The starting design is a 113-residue nanobody that lies against the strands and an adjoining loop of small ribosomal subunit protein bS6 from Verrucomicrobiota. All structures and effects on binding described here are computed, not measured.

Target sequence: MNKKYQTTFILDTRGYNEPVETLVEKLKGVIESAGCQIEACENLGQKTFARATDRNFPAGIYVKFDYEGPANSASIIREKLRLDRTVDRFIVIAK

Starting nanobody: DVQLVESGGGLVQPGGSLRLSCAASESIVRKYDWAWYRQGPGEQRELVAVIDLGGLIIYADSVKGRFTISRDNAKNMVYLLMSNLRPEDTAVYYCNRLDEEPWGQGTQVTVSS

The two are predicted to dock like this:
Amino acid sequence: MNKKYQTTFILDTRGYNEPVETLVEKLKGVIESAGCQIEACENLGQKTFARATDRNFPAGIYVKFDYEGPANSASIIREKLRLDRTVDRFIVIAK
Amino acid sequence: DVQLVESGGGLVQPGGSLRLSCAASESIVRKYDWAWYRQGPGEQRELVAVIDLGGLIIYADSVKGRFTISRDNAKNMVYLLMSNLRPEDTAVYYCNRLDEEPWGQGTQVTVSS
Repeated sequence: MNKKYQTTFILDTRGYNEPVETLVEKLKGVIESAGCQIEACENLGQKTFARATDRNFPAGIYVKFDYEGPANSASIIREKLRLDRTVDRFIVIAK
Repeated sequence: DVQLVESGGGLVQPGGSLRLSCAASESIVRKYDWAWYRQGPGEQRELVAVIDLGGLIIYADSVKGRFTISRDNAKNMVYLLMSNLRPEDTAVYYCNRLDEEPWGQGTQVTVSS
């Protein structure tokens, strides 16, 4: 059965030479390829990390997706993004 | 190497409140994203709250408005304030660095009249 999820991606755009929208479109493709249907996407902008992060990575761009998909979709998304250096981390929560 | 110790659980009546605490054996609270998870009997562990380094706080819909996650970097502690507790909140609660080893023993919360 499909469930509703919210995933927030924290993006590392250091050395990324294309518009952030290109990354957002890639993430949409990854989510859809996991069998999901995207309900909303919101670019939350740049957020500065609290103390103790790498001084060479002081802030990331946060993009939130709401989507519906199968229970294994988070695992599929994580595997598809495993080597992607533009995604520092992401947080998945079931609604 | 790192040890996580959850505390503050107990038996409480519906509508009651508890404050869970998470202590780490090393001074790491300020360095990571933190989450609270819970696991009911025979259920899979589920994420209930996240506090991230960028200031983002996320709650599962089932606890939104009733639970508050926070951290105190000076005390090296992560907290979960639970209010208006319901029987369905009964579970073992764990703090964690977003599904990474190690896990603590957890603290049991039981909501029963």

Numbering is sequential along each chain, without an antibody scheme. The binder's CDR2 loop supplies most of the interface: Val50 and Ile58 rest on target Ile91, Asp52, Gly54 and Leu56 meet target Tyr62, and Leu53 lies against target Phe49. Binder Asp52 and CDR1 Asp33 form salt bridges with target Arg89, while CDR1 Arg30 sits near the like-charged target Arg51. From the framework, Leu47 and Ala60 touch target Ile93, and Asp61 reaches target Lys95.

The first variant changes Lys31 to Arg in CDR1 and Leu98 to Ala in CDR3, and computed binding goes down. In the starting design, Lys31 has no consistent partner and Leu98 only grazes target Ile91. The variant cannot be placed reliably on the target, so its contacts offer no explanation.

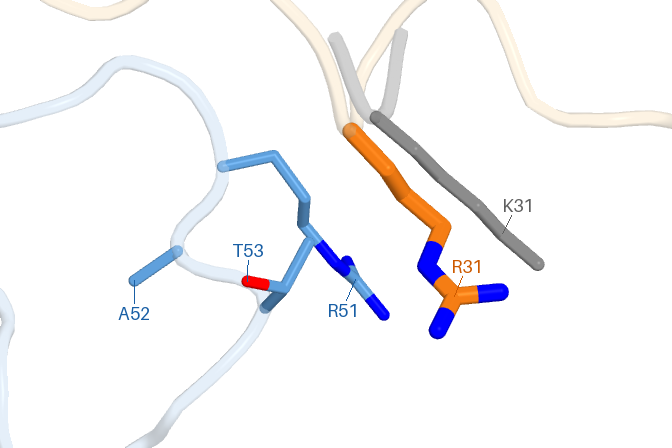
Lys31 to Arg is shown near target Arg51, Ala52 and Thr53, with the old side chain gray, the new one orange and target residues blue. Dashes in these pictures mark polar contacts in a single prediction; the discussion ignores those that don't recur across predictions.

Changing Leu53 to Asp in CDR2 and Leu98 to Tyr in CDR3 sends computed binding up sharply. Asp53 retains leucine's contact with target Phe49 and its backbone pairing with Ala50, and adds hydrogen bonds to that loop's backbone and a salt bridge with Arg51. Tyr98 settles on target Ile91 and hydrogen-bonds to the backbone of Val92. Binder Arg30 also no longer crowds target Arg51. Both new side chains offer polar groups that leucine lacks, and either could account for the gain. This becomes the best design so far.

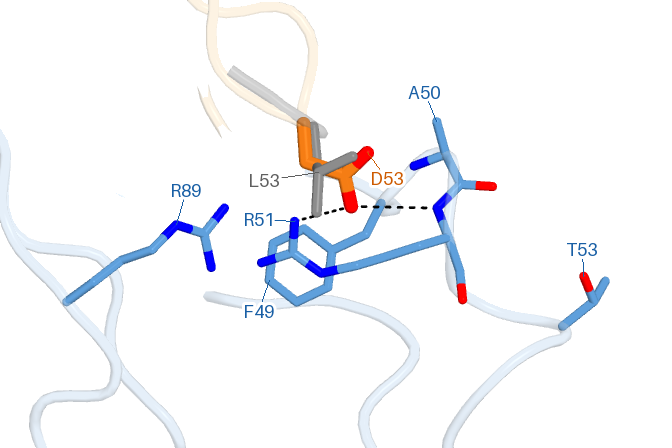
Leu53 to Asp is shown with target Phe49, Ala50, Arg51 and Arg89.

With Tyr32 to Ser in CDR1 and Gly54 to Arg in CDR2, computed binding falls. Ser32 loses tyrosine's faint contact with target Arg51. Gly54 bonds to target Tyr62 through its backbone, whereas Arg54 lies against target Phe49 and Arg51, pairing with Asp88 but approaching the positive Arg89. The binder shifts, and its Asp52 leaves target Tyr62, suggesting that the new salt bridge does not repay the disruption.

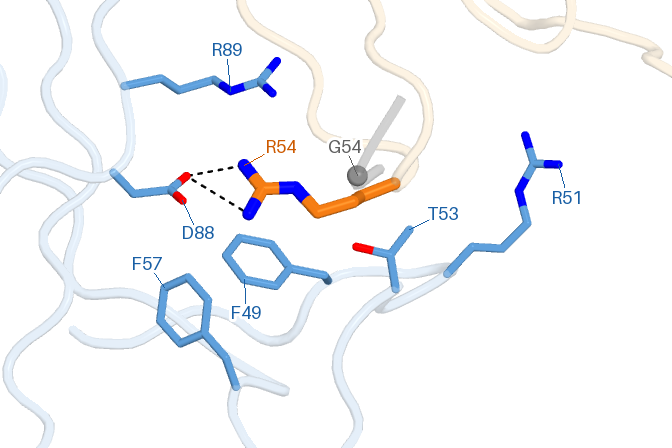
Gly54 to Arg is shown near target Phe49, Arg51, Asp88 and Arg89, with the old binder laid onto the new pose.

Val50 to Leu and Tyr59 to Leu, both in CDR2, together lower computed binding. Leu50 touches target Ile91 as valine does, but binder Ile58 loses its contact there, possibly displaced by the longer side chain. Leu59 also gives up tyrosine's marginal contact with target Ile93.

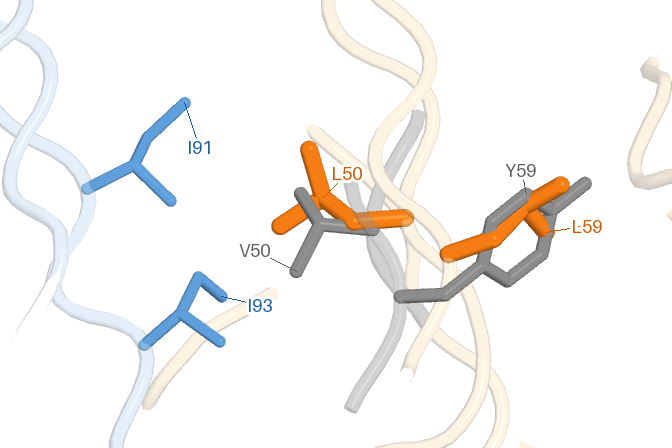
Val50 to Leu and Tyr59 to Leu are shown with target Ile91 and Ile93.

The next variant combines Arg30 to Tyr in CDR1 with Asp53 to Tyr in CDR2, and computed binding goes down. Arg30, which now hydrogen-bonds to target Thr53 and pairs with target Asp54, gives way to a ring resting on target Arg51 and Thr53. Binder Tyr53 stays on target Phe49 and finds other hydrogen bonds, but loses those to Ala50 and the salt bridge with Arg51. The added aromatic surface apparently does not make up for the lost polar interactions.

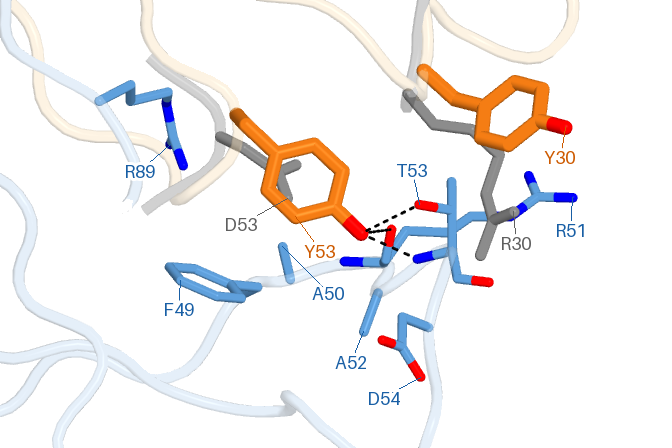
Asp53 to Tyr and Arg30 to Tyr are shown along target Phe49 through Asp54, with Arg89.

Arg30 to Asn in CDR1, together with Gly54 to Asn in CDR2, brings computed binding down steeply. The replaced residues contact target Thr53 and Asp54, and target Tyr62, respectively. No dependable arrangement emerges for the variant, leaving the cause unresolved.

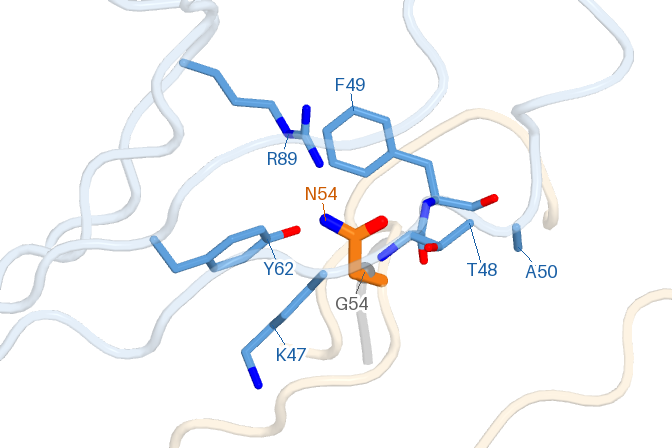
Gly54 to Asn is shown near target Lys47, Phe49 and Tyr62, with the variant laid onto the earlier design's pose.

When the only edit is Gly54 to Ser in CDR2, computed binding goes up. Serine keeps a hydrogen bond to target Tyr62 and adds contact with target Lys47. The gain comes although binder Leu56 leaves target Thr8 and binder Asp53 loses its bond to the backbone of target Arg51. A small polar side chain seems to fill space that glycine leaves empty. Ser54 joins Asp53 and Tyr98 in the best design so far.

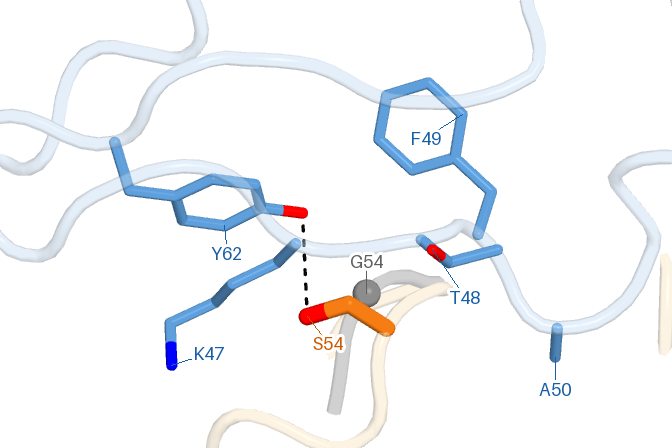
Gly54 to Ser is shown with target Lys47, Phe49 and Tyr62.

Changing Asp33 to Ser in CDR1 reduces computed binding. Aspartate lies against target Arg89 and balances its charge, while the short, neutral serine makes no lasting contact. Binder Asp53 picks up a salt bridge with Arg89, but this appears not to replace the one from position 33.

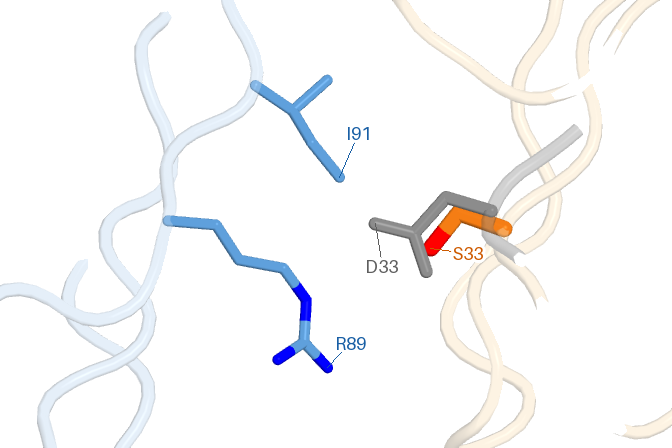
Asp33 to Ser is shown beside target Arg89 and Ile91.

For Asp33 to Tyr in CDR1 with Tyr98 to Val in CDR3, the drop in computed binding is large. The edits remove the acid facing target Arg89 and the tyrosine that, in the best design so far, covers target Ile91 and hydrogen-bonds to Arg78 and the Val92 backbone. Either loss could matter, but the variant's placement is too uncertain to tell.

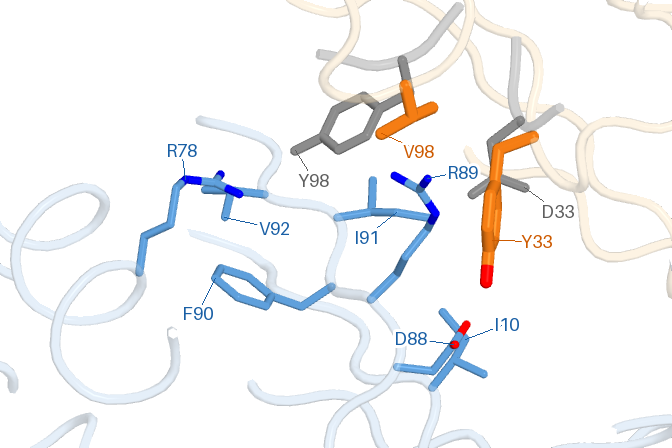
Asp33 to Tyr and Tyr98 to Val are shown with target Arg78, Arg89, Ile91 and Val92.

Pairing Asp33 to Leu in CDR1 with Asp52 to Ser in CDR2 also takes computed binding far down. Beforehand, Asp33 pairs with target Arg89 and Asp52 hydrogen-bonds to target Tyr62. The new contacts cannot be established, though removing both acids plausibly leaves this basic patch poorly matched.

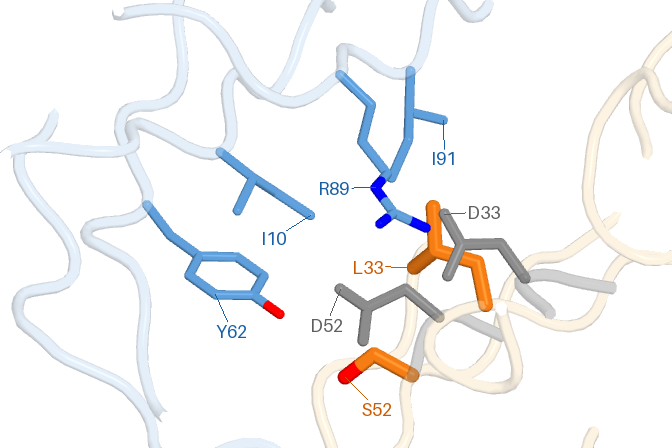
Asp33 to Leu and Asp52 to Ser are shown with target Tyr62, Arg89 and Ile91.

Tyr59 to Trp in CDR2 leaves computed binding essentially unchanged. Either ring merely brushes target Ile93, so the extra surface seems to go unused. The edit is not carried forward.

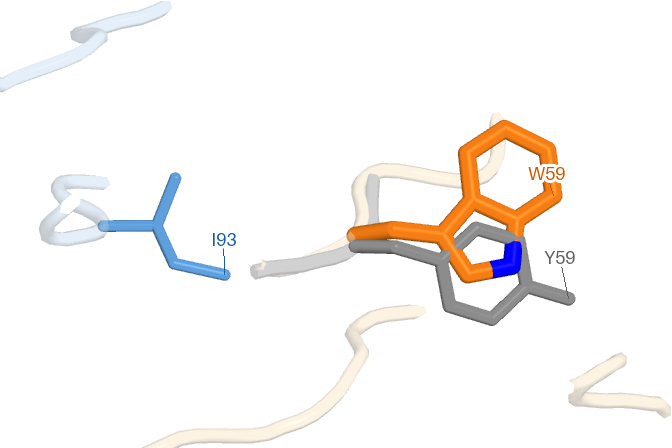
Tyr59 to Trp is shown beside target Ile93.

With Ser54 to Met in CDR2 and Tyr98 to Ile in CDR3, computed binding falls sharply. Serine bonds to target Tyr62, and tyrosine to target Arg78 and Val92. Both replacements are hydrophobic and lack a hydroxyl, which may explain the fall, although the predicted complex is too uncertain to confirm it.

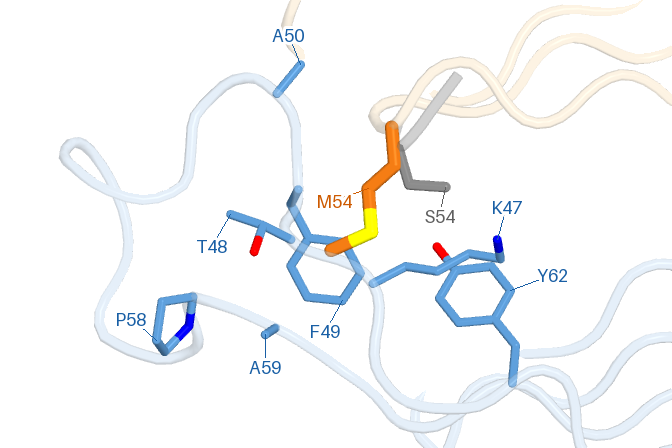
Ser54 to Met is shown near target Lys47, Phe49 and Tyr62, with the variant laid onto the earlier design's pose.

On its own, Tyr98 to Leu in CDR3 drives computed binding far down. Leucine, the starting residue, still rests on target Ile91 but cannot make the hydrogen bonds to Arg78 in the target's helix and Val92 in its strand. Binder Asp53 regains its bond to the backbone of target Arg51, without making up the loss. This isolates Tyr98 as a major contributor and suggests that hydrophobic contact alone is insufficient here.

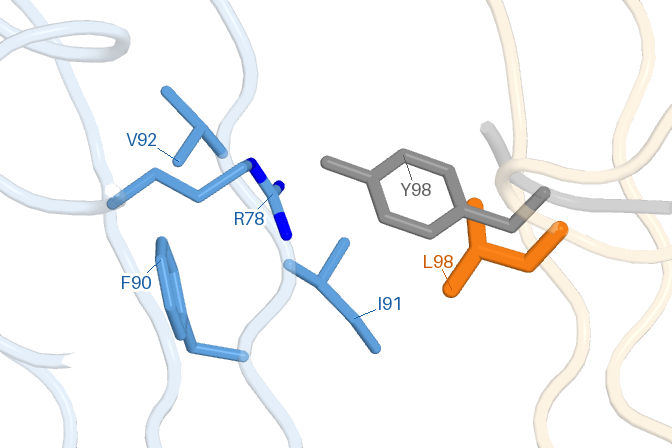
Tyr98 to Leu is shown with target Arg78, Ile91 and Val92.

Combining Arg30 to Gly in CDR1 with Ile57 to Leu in CDR2 raises computed binding greatly. Gly30 gives up arginine's salt bridge with target Asp54 and only skims target Ala50 and Arg51, while neither residue at binder position 57 engages the target consistently. These contacts do not explain the gain. Less positive charge near a basic surface, or a more favorable loop shape, might contribute, but neither edit is tested alone. Both enter the best design so far.

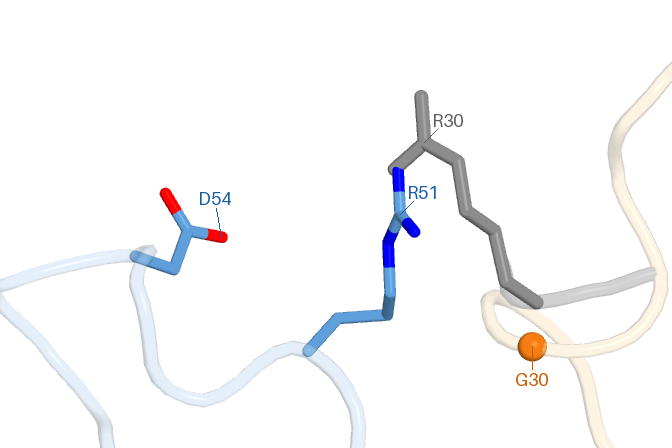
Arg30 to Gly is shown with target Arg51 and Asp54.

Asp53 to Leu in CDR2 and Tyr98 to Leu in CDR3 restore two starting residues, and computed binding goes down steeply. Leu53 keeps its contact with target Phe49 and the backbone pairing with Ala50, but lacks aspartate's additional bond to that backbone. Leu98 retains only target Ile91, and binder Asp99 loses its salt bridge with target Arg78. Since the edit at position 98 is very costly alone, the share due to position 53 remains unknown.

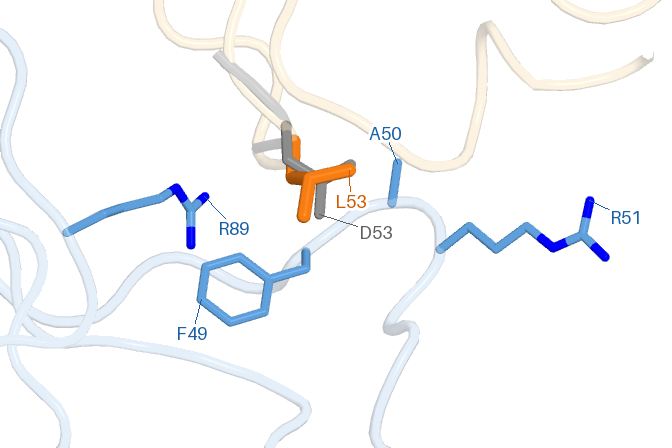
Asp53 to Leu is shown with target Phe49, Ala50 and Arg51.

Changing Asp33 to Asn in CDR1 and Asp99 to Gly in CDR3 produces a large decline in computed binding. These acids pair with target Arg89 and Arg78, respectively, and the variant has no trustworthy placement. Asparagine roughly preserves aspartate's size, which hints that charge matters, although the glycine edit could also be responsible.

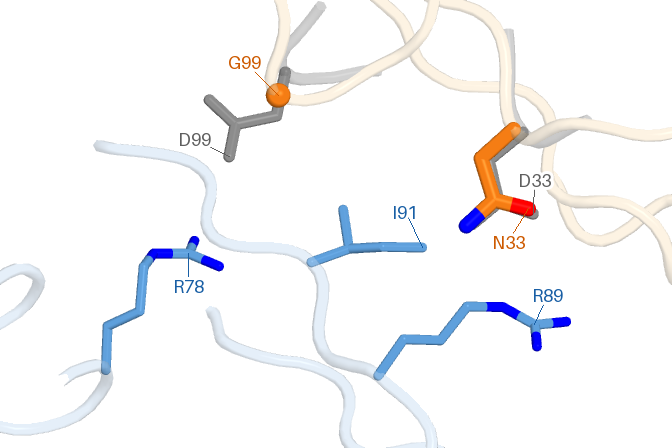
Asp33 to Asn and Asp99 to Gly are shown with target Arg78, Arg89 and Ile91.

With Asp52 to Tyr in CDR2 and Tyr98 to Phe in CDR3, computed binding goes far down. Tyr52 spreads over target Thr8, Ile10 and Tyr62, but loses aspartate's hydrogen bond to Tyr62 and salt bridge with Arg89. Phe98 stays on target Ile91 without bonding to Arg78 or Val92. Some nearby packing is gained, but binder Val50 and Ile58 leave target Ile91, and binder Asp53 loses its backbone pairing with target Ala50. Packing seems a poor substitute for polar contacts here, though the two edits cannot be separated.

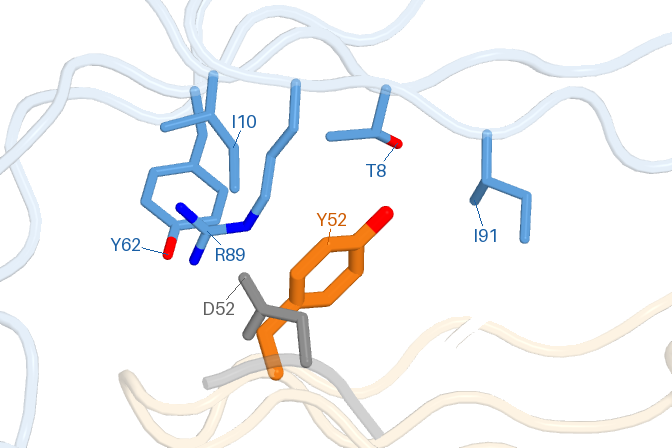
Asp52 to Tyr is shown with target Thr8, Ile10, Tyr62 and Arg89.

The best design overall carries Arg30 to Gly, Leu53 to Asp, Gly54 to Ser, Ile57 to Leu and Leu98 to Tyr. Its computed binding is far above that of the start, and its interface is predicted with confidence.

Final nanobody: DVQLVESGGGLVQPGGSLRLSCAASESIVGKYDWAWYRQGPGEQRELVAVIDDSGLLIYADSVKGRFTISRDNAKNMVYLLMSNLRPEDTAVYYCNRYDEEPWGQGTQVTVSS

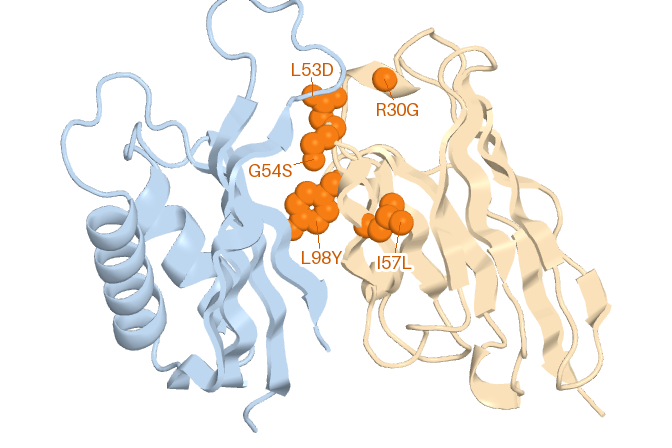
The whole final complex is shown with the target pale blue, the binder pale orange and side chains that differ from the start as orange spheres.

Against this target, the predictions favor a binder that covers a hydrophobic strand and surrounds it with acids and hydrogen bonds. Binder Leu47, Val50, Ile58 and Ala60 provide the nonpolar cover for target Ile91 and Ile93. Binder Asp33 and Asp52 meet target Arg89, and binder Asp99 meets target Arg78. Single edits give the clearest support to three binder residues: tyrosine at 98, which combines packing with hydrogen bonds; aspartate at 33, which supplies negative charge; and a small, polar serine at 54, beside target Lys47 and Tyr62. Binder Asp53, bonded to the target loop at Ala50, is favored only as part of a paired edit, as are Gly30 and Leu57.

The predictions argue against neutralizing the interface acids or replacing Tyr98 with a purely hydrophobic residue. Less firmly, because the evidence comes from paired edits, they disfavor bulky side chains at binder positions 52 to 54. A larger ring at position 59 brings no computed benefit.